Researcher: The target is a nuclear transport factor 2 family protein from Curvibacter.

Target sequence: MHQFAFKQKVMMKALVSYTPFSLKSTRAALTALAVTTLALAGCASQPKLTPEEIVKQRADERWQLLVKGDLEKAYAMLTEGYRKITPYDTYRSRIANGLWIKGEAVEVSCEPEKCEARVHLESKPPLGGRFGGNIDTYFNETWLLEDGQWRIFVQK

Starting minibinder: QSEEEEFKELMEGFEEIIKTFEEHGVKFTEKDIEEIMKELLKLAENSSSPDEALKKFHEYMIKSAR

In silico complex, binder last:
């Protein structure tokens, strides 16, 4: 069941994520001092993202790429093992990116070299109306650390 | 509901889901369709209704198309 409370929660996350863009908009005029201050703070105390935060960002980015149809970039985020077995042209032919409305990692849990991201995917319904309106699906994605980069593991 | 009616519902749902994925970019080979049909039938054996089987099948198709 698609709860209104859940949609509101997703909308609130989107509003929070837009806050950094507002700051960028105002900086053209005055950001020289603000940028300098932020740069010094950044250099002195670089905030280190946790693996969970990194994988959430990469998973959200990959879903945006899938929704947008930037399949070359989405493919580049797959593990090397997948890409070695599955050429891009073959990968491209398997992806239903036109069905995806929005995907987001709503929870990420990490071990040192492996994360599980719980994804919420909103997609268009099948023909014939069997499922009613848009479909909300939850599933896990596995992310593996390969040579300092988090890559999504997909079984063939 | 009879077994014949349930099978018809299952096949109609299968066709709807397959057509939907094809319309949104997926290109299925004949071998792909054979494998996908085997998965549907396996899910149907472990489901109490065509609707339950088709819901599980749709989730399987989603996981395979990303």
């Amino acid at each position: 069941m698609h709860q209104f409370a859940f949609k509101q929660k997703v909308m609130m996350k989107a509003l929070v994520s837009y806050t950094p863009f507002s700051l960028k908009s105002t900086r053209a005029a005055l950001t020289a001092l603000a940028v300098t201050t932020l740069a010094l703070a950044g250099c002195a105390s670089q905030p280190k993202l946790t693996p969970e935060e990194i994988v959430k960002q990469r998973a959200d980015e990959r879903w945006q790429l899938l929704v947008k149809g930037d399949l070359e970039k989405a493919y580049a985020m797959l593990t090397e093992g997948y890409r070695k077995i599955t050429p891009y042209d073959t990968y491209r032919s398997r992806i239903a990116n036109g069905l995806w409305i929005k995907g987001e990692a709503v929870e990420v849990s990490c071990e040192p070299e492996k994360c599980e991201a719980r994804v919420h995917l909103e997609s268009k319904p099948p023909l014939g109306g069997r499922f009613g309106g848009n479909i909300d699906t939850y599933f896990n994605e596995t992310w593996l650390l390969e040579d300092g980069q988090w890559r999504i593991f997909v079984q063939k | 509901q009879s077994e014949e009616e349930e099978f018809k519902e299952l096949m109609e749902g299968f066709e709807e889901i397959i057509k939907t994925f094809e319309e949104h970019g997926v290109k299925f080979t004949e071998k792909d369709i054979e494998e996908i049909m085997k998965e549907l039938l396996k899910l149907a054996e472990n489901s109490s209704s065509p609707d339950e089987a088709l819901k599980k099948f749709h989730e399987y198709m989603i996981k395979s198309a990303r």

Modeller: All structures and binding effects here are predictions, not measurements.

Researcher: What does E9->D + L41->A do? Binder E9, in helix 1, only grazes target R130, and L41, in helix 2, has no lasting target contact.

Modeller: The mutant scores above the start and becomes the best design so far, so both mutations carry forward. D9 forms a salt bridge with target R130, while A41 stays off the interface. The shorter acid may place its charge better, though either mutation could be responsible.

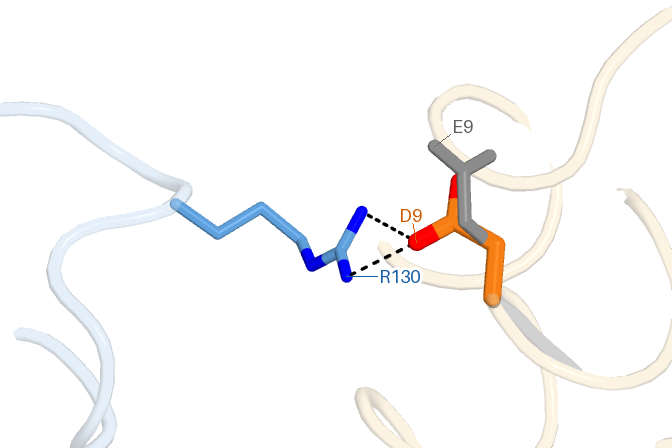
E9->D near target R130, with the old binder laid onto the new pose, the old side chain gray, the new one orange and the target blue. Throughout, dashed lines are the polar contacts of just the one model drawn; the description keeps to bonds found in a majority of the models.

Researcher: And E16->H + F21->M, in helix 1? E16 rests against target L127, and F21 against target A96 and L99.

Modeller: It scores far below the best design so far. No reliable pose emerges, so the new contacts are unknown. Losing a ring on a hydrophobic patch, or an acid near target R130, could contribute.

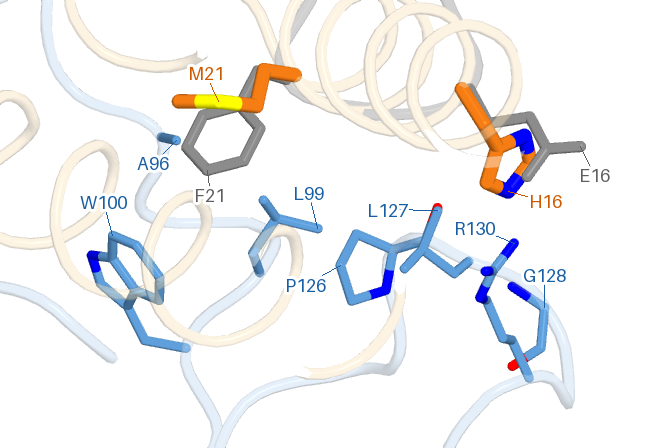
E16->H + F21->M, with target A96, L99, L127 and R130.

Researcher: What about S48->Y + R66->F? Loop residue S48 has no stable target contact. The binder's terminal R66 lies against target W63 and F139, forms a salt bridge with E141, and hydrogen-bonds through its backbone to Y91 and R62, despite R62's like charge.

Modeller: This pair scores far below the best design so far. Its placement on the target is uncertain. Phenylalanine cannot make the salt bridge, a plausible cost, but S48->Y may also matter.

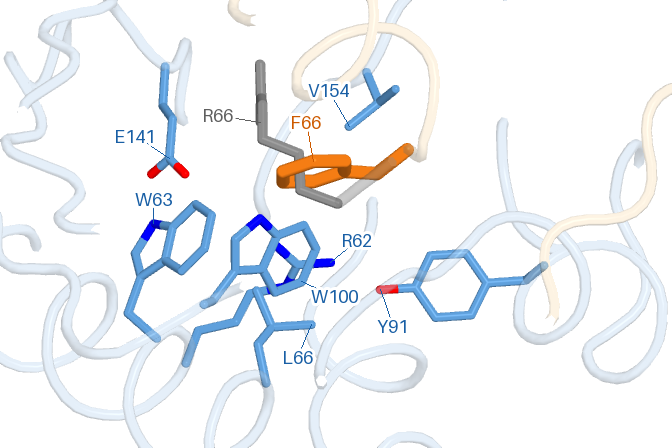
R66->F, with target R62, W63, Y91 and E141.

Researcher: In helix 3, D51 forms a salt bridge with target R130, and H58 sits against target P126 and I135. How does D51->Y + H58->M fare?

Modeller: It scores below the best design so far. Y51 meets target F131, and M58 keeps histidine's partners. Target R130 loses its bridges to binder positions 9 and 51, and target L127 loses contacts with binder K19 and T20. Lost charge pairing is a likely cause, although neither mutation is isolated.

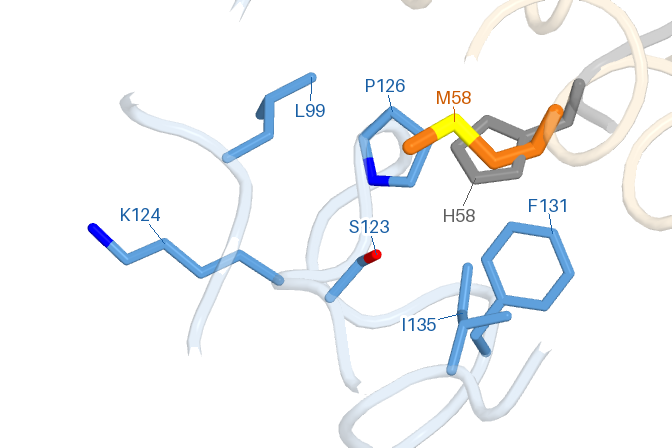
H58->M, with target P126, F131 and I135.

Researcher: Binder I62, also in helix 3, leans on target W100. What happens with I62->E?

Modeller: The mutant scores far below the best design so far, and has no dependable pose. Burying a carboxylate beside tryptophan probably strips away its water without supplying a countercharge.

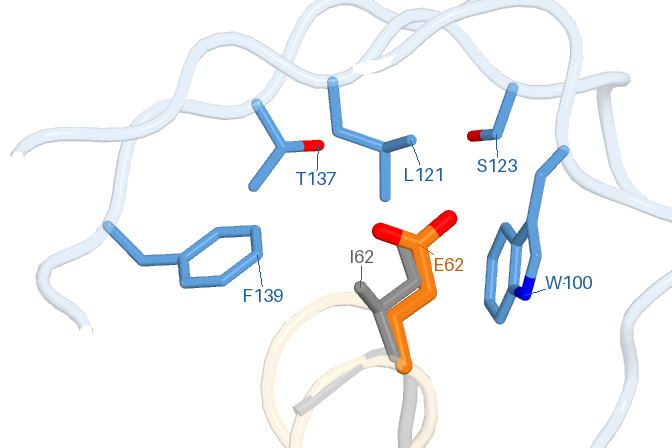
I62->E laid onto the earlier design's pose, with target W100, L121 and F139.

Researcher: How about E23->K? That helix 1 glutamate just brushes target L127.

Modeller: It scores below the best design so far. K23 holds no target contact, and the pose shifts. Binder T20 moves its hydrogen bond from the backbone of target L127 to that of P126, and binder L54 trades target R130 for F131. The charge reversal may act indirectly through this rearrangement.

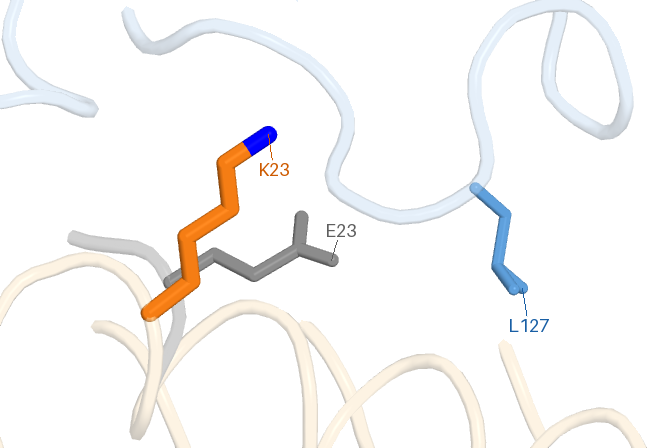
E23->K beside target L127.

Researcher: Binder E15, in helix 1, makes no persistent contact with the target. What does E15->Q give?

Modeller: A mutant that scores below the best design so far. Q15 also stays off the interface, while the pose moves and binder R66 gains packing against target E141. These contacts don't explain the decline.

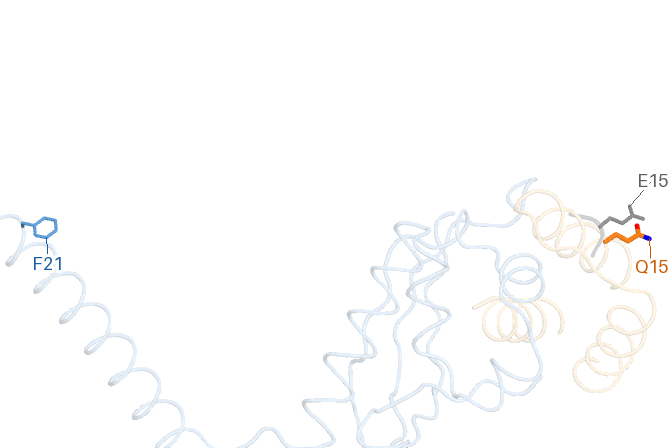
E15->Q, with the target's F21.

Researcher: Take G25->L + F28->Y, in the loop after helix 1. G25 skims target S93 and I95, and F28 has no regular target partner.

Modeller: Together they score below the best design so far. L25 only grazes target S93 and R94, and Y28 finds no partner. Among other losses, binder V26 leaves target I95. The loop may need glycine's backbone freedom, but the two effects can't be separated.

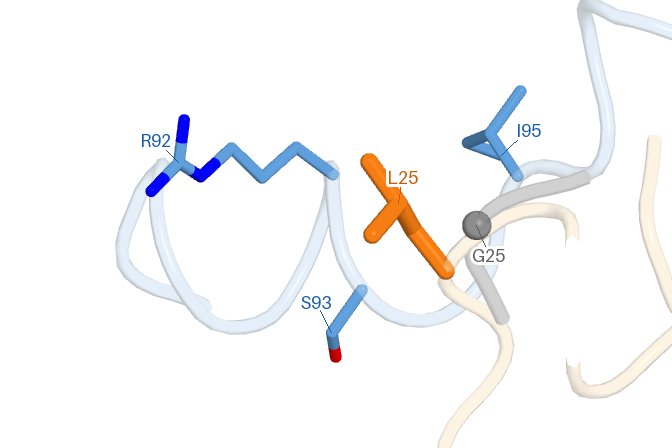
G25->L, with target R92, S93 and I95.

Researcher: And F7->E + I62->Y? F7, in helix 1, is off the interface, while I62 contacts target W100.

Modeller: That scores far below the best design so far. Y62 reaches target L99, W100, L121 and S123, and E7 remains unengaged. The pose shifts, and binder T20 loses its hydrogen bond to the target L127 backbone. The larger ring may displace the binder, or E7 may disturb its fold.

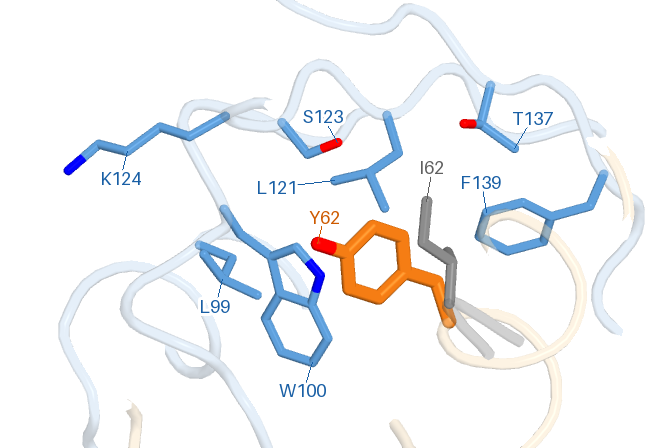
I62->Y, with target L99, W100, L121 and S123.

Researcher: What of K27->D + L54->D? Loop residue K27 touches target S93 and shares a backbone hydrogen bond with it. L54, in helix 3, lies along target R130.

Modeller: This mutant scores far below the best design so far. It cannot be placed reliably. An acid near arginine might seem attractive, but aspartate removes leucine's nonpolar surface and suits helices poorly. K27->D could contribute too.

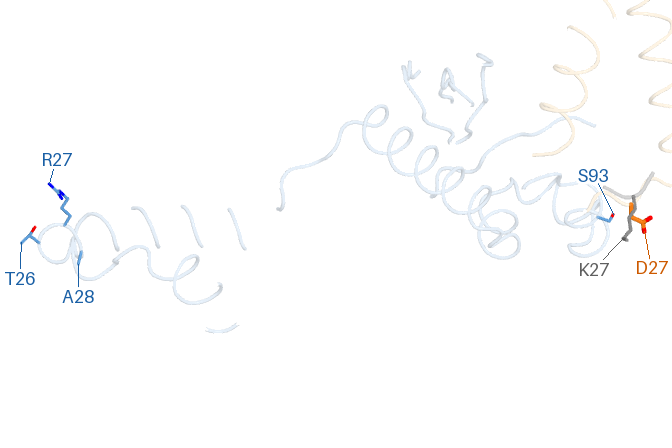
K27->D, with target T26, R27, A28 and S93.

Researcher: What does S48->A do alone, at that loop position without stable target contact?

Modeller: It scores below the best design so far. A48 has no target partner either, so the interface offers no explanation. Serine might help cap the start of helix 3.

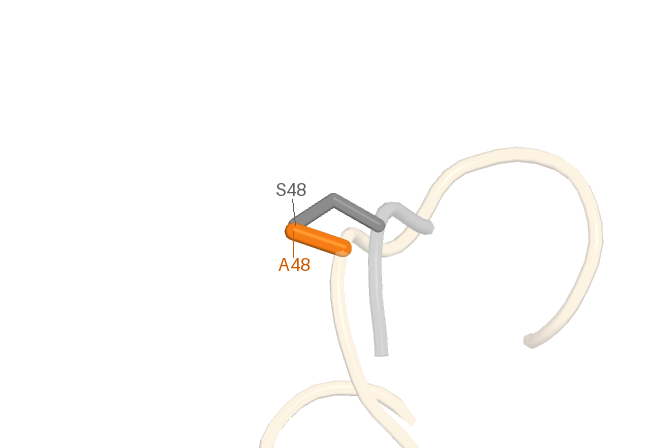
S48->A, with no target residue close enough to draw.

Researcher: Consider P50->W + L54->W, in helix 3. P50 doesn't engage the target, and L54 rests on target R130.

Modeller: The pair scores far below the best design so far, with no trustworthy pose. Two bulky rings may crowd the site, or replacing proline may alter how the helix begins.

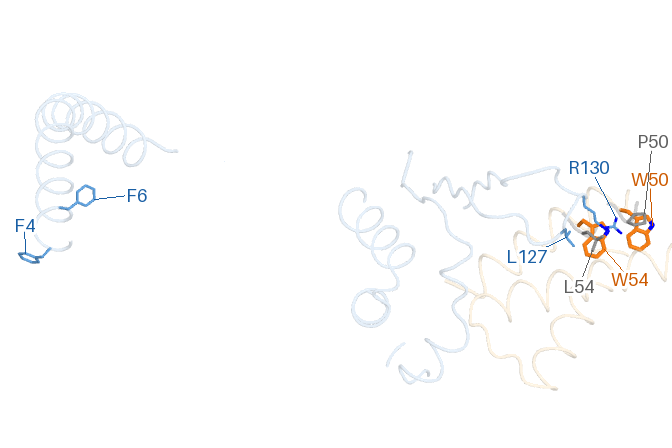
P50->W + L54->W, with target F4, F6, L127 and R130.

Researcher: Binder E30, in helix 2, has no lasting target contact. How does E30->L do?

Modeller: It scores below the best design so far. L30 stays off the interface, but the pose changes: target L127 gains binder I17 and loses both K19 and the hydrogen bond from T20. Any effect is probably indirect.

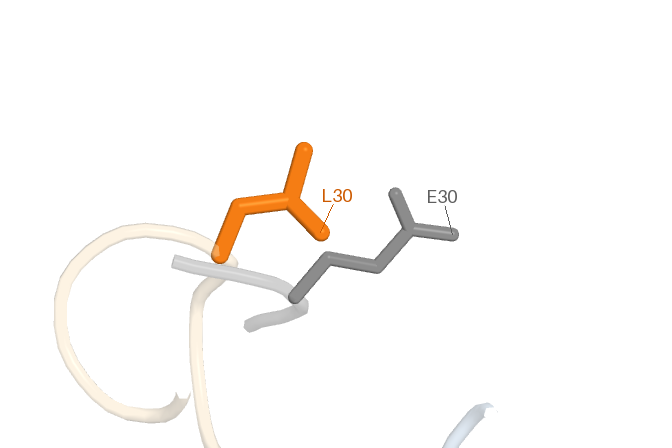
E30->L, with the old binder laid onto the new pose and no target residue near enough to draw.

Researcher: And E30->A, replacing the same unengaged glutamate?

Modeller: That mutant scores far below the best design so far. A30 has no target partner, and the modest packing changes elsewhere don't account for the drop. Both replacements remove a charge, so glutamate may support the binder's own fold or charge balance.

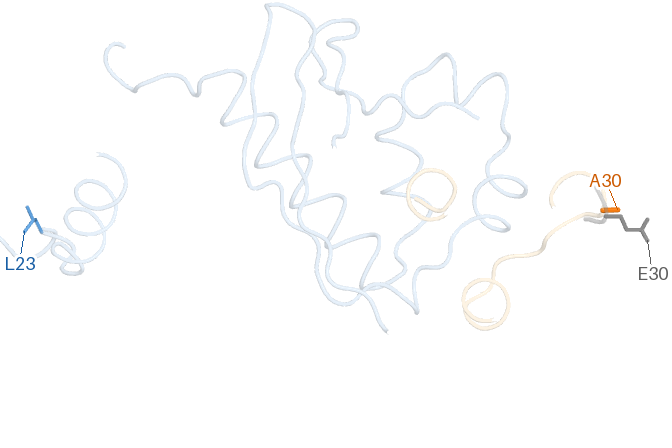
E30->A, with target L23.

Researcher: What happens with L54->R alone, where helix 3 meets target R130?

Modeller: It scores far below the best design so far. R54 still lies against target R130, bringing two positive charges together, and binder K19, V26 and K27 lose packing contacts. Repulsion probably contributes. Since the mutants carrying aspartate or tryptophan here also fall, leucine's moderate, nonpolar shape may matter as well.

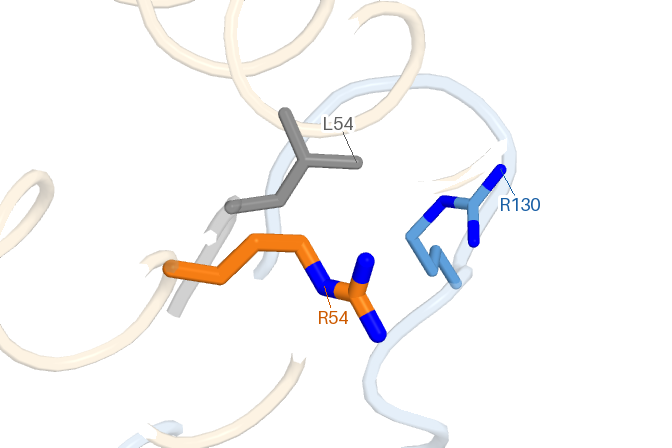
L54->R beside target R130.

Researcher: How about H24->L + M37->F? H24 ends helix 1 against target A96, G98 and L99. M37, in helix 2, has no regular target contact.

Modeller: Together they score far below the best design so far. L24 keeps target A96 and L99 but loses G98, F37 stays unengaged, and binder A65 leaves target W100. Histidine may fit this target loop better, or phenylalanine may strain the binder's core.

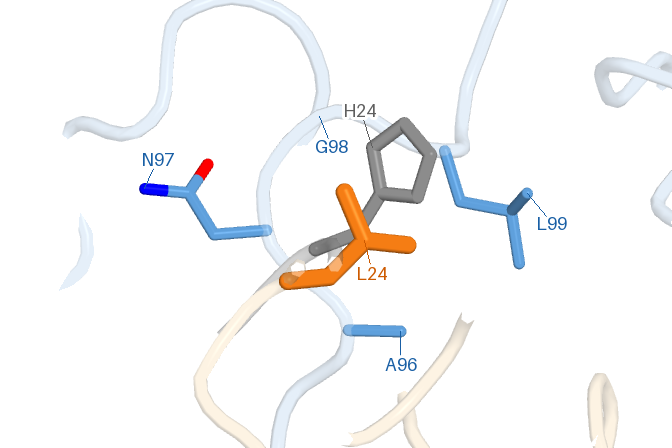
H24->L, with target A96, N97, G98 and L99.

Researcher: What about E4->A + R66->K? E4, in helix 1, is off the interface. R66 has its bridge to target E141, hydrogen bonds to R62 and Y91, and packing with W63 and F139.

Modeller: The mutant scores far below the best design so far. K66 touches target W63, W100 and F139, but the bridge and both hydrogen bonds disappear. Arginine's reach and flat charged group may be needed, although A4, still without target contact, can't be excluded as a cause.

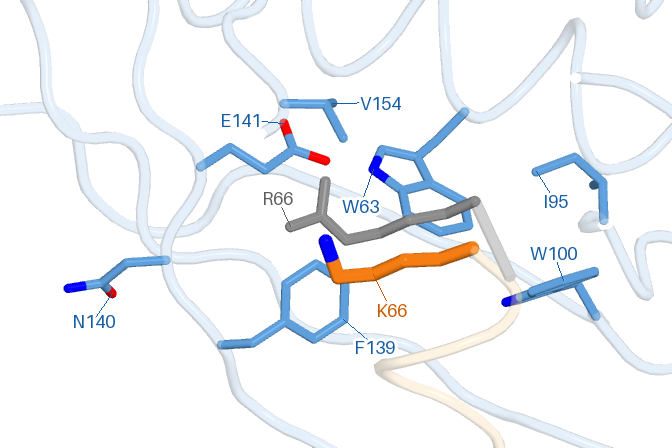
R66->K, with target W63, W100, F139 and E141.

Researcher: And H58->Y, where helix 3 sits against target P126 and I135?

Modeller: It scores far above the best design so far and takes its place. Y58 keeps both partners and adds a hydrogen bond to the backbone of target K124. The pose shifts: binder I17 and L54 meet target L127, and binder D51 meets target F131, while binder I17 and T20 leave target P126 and binder K19 leaves L127. Tyrosine probably helps by preserving ring packing while its hydroxyl reaches the backbone, something methionine cannot offer.

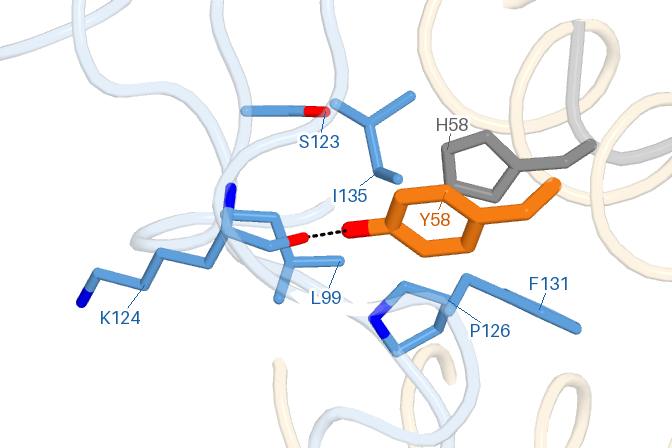
H58->Y, with target K124, P126 and I135.

Researcher: Which design is best overall?

Modeller: The one carrying E9->D + L41->A + H58->Y. It scores far above the start, and its interface is predicted with confidence.

Final sequence: QSEEEEFKDLMEGFEEIIKTFEEHGVKFTEKDIEEIMKELAKLAENSSSPDEALKKFYEYMIKSAR

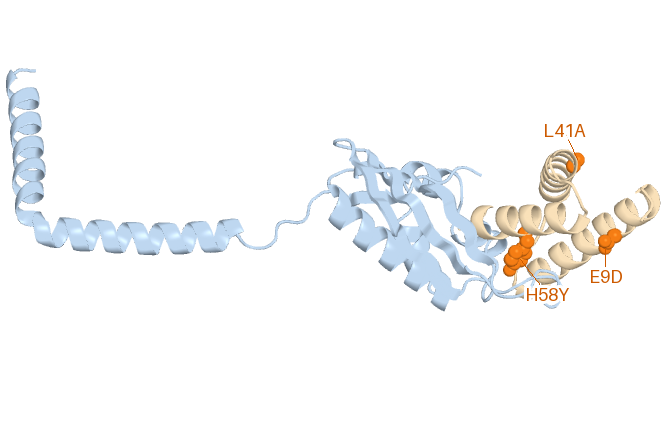
The whole final complex, with the target pale blue, the binder pale orange and side chains that differ from the start as orange spheres.

Researcher: What does this target want from a binder?

Modeller: The predictions most clearly favor tyrosine at binder position 58, against target P126 and I135 and bonded to the K124 backbone. They also favor medium-sized hydrophobic side chains on either side: leucine at 54, against target L127 and F131 in the final pose, and isoleucine at 62, against target L121 and S123 with a backbone bond to W100.

Evidence from paired mutations is less certain. It favors acids at binder positions 9 and 51 for target R130, and arginine at 66 for target E141 and its aromatic neighbors. It also supports keeping binder F21 and H24 against target A96 and L99, and glycine at 25, leading into the loop where binder V26 and K27 meet target S93 to A96.

The predictions argue against a positive charge at 54 or an acid at 62 and, more tentatively, against large rings at either. They also favor retaining binder E15, E23, E30 and S48, where single mutations lower predicted binding despite little or no contact with the target.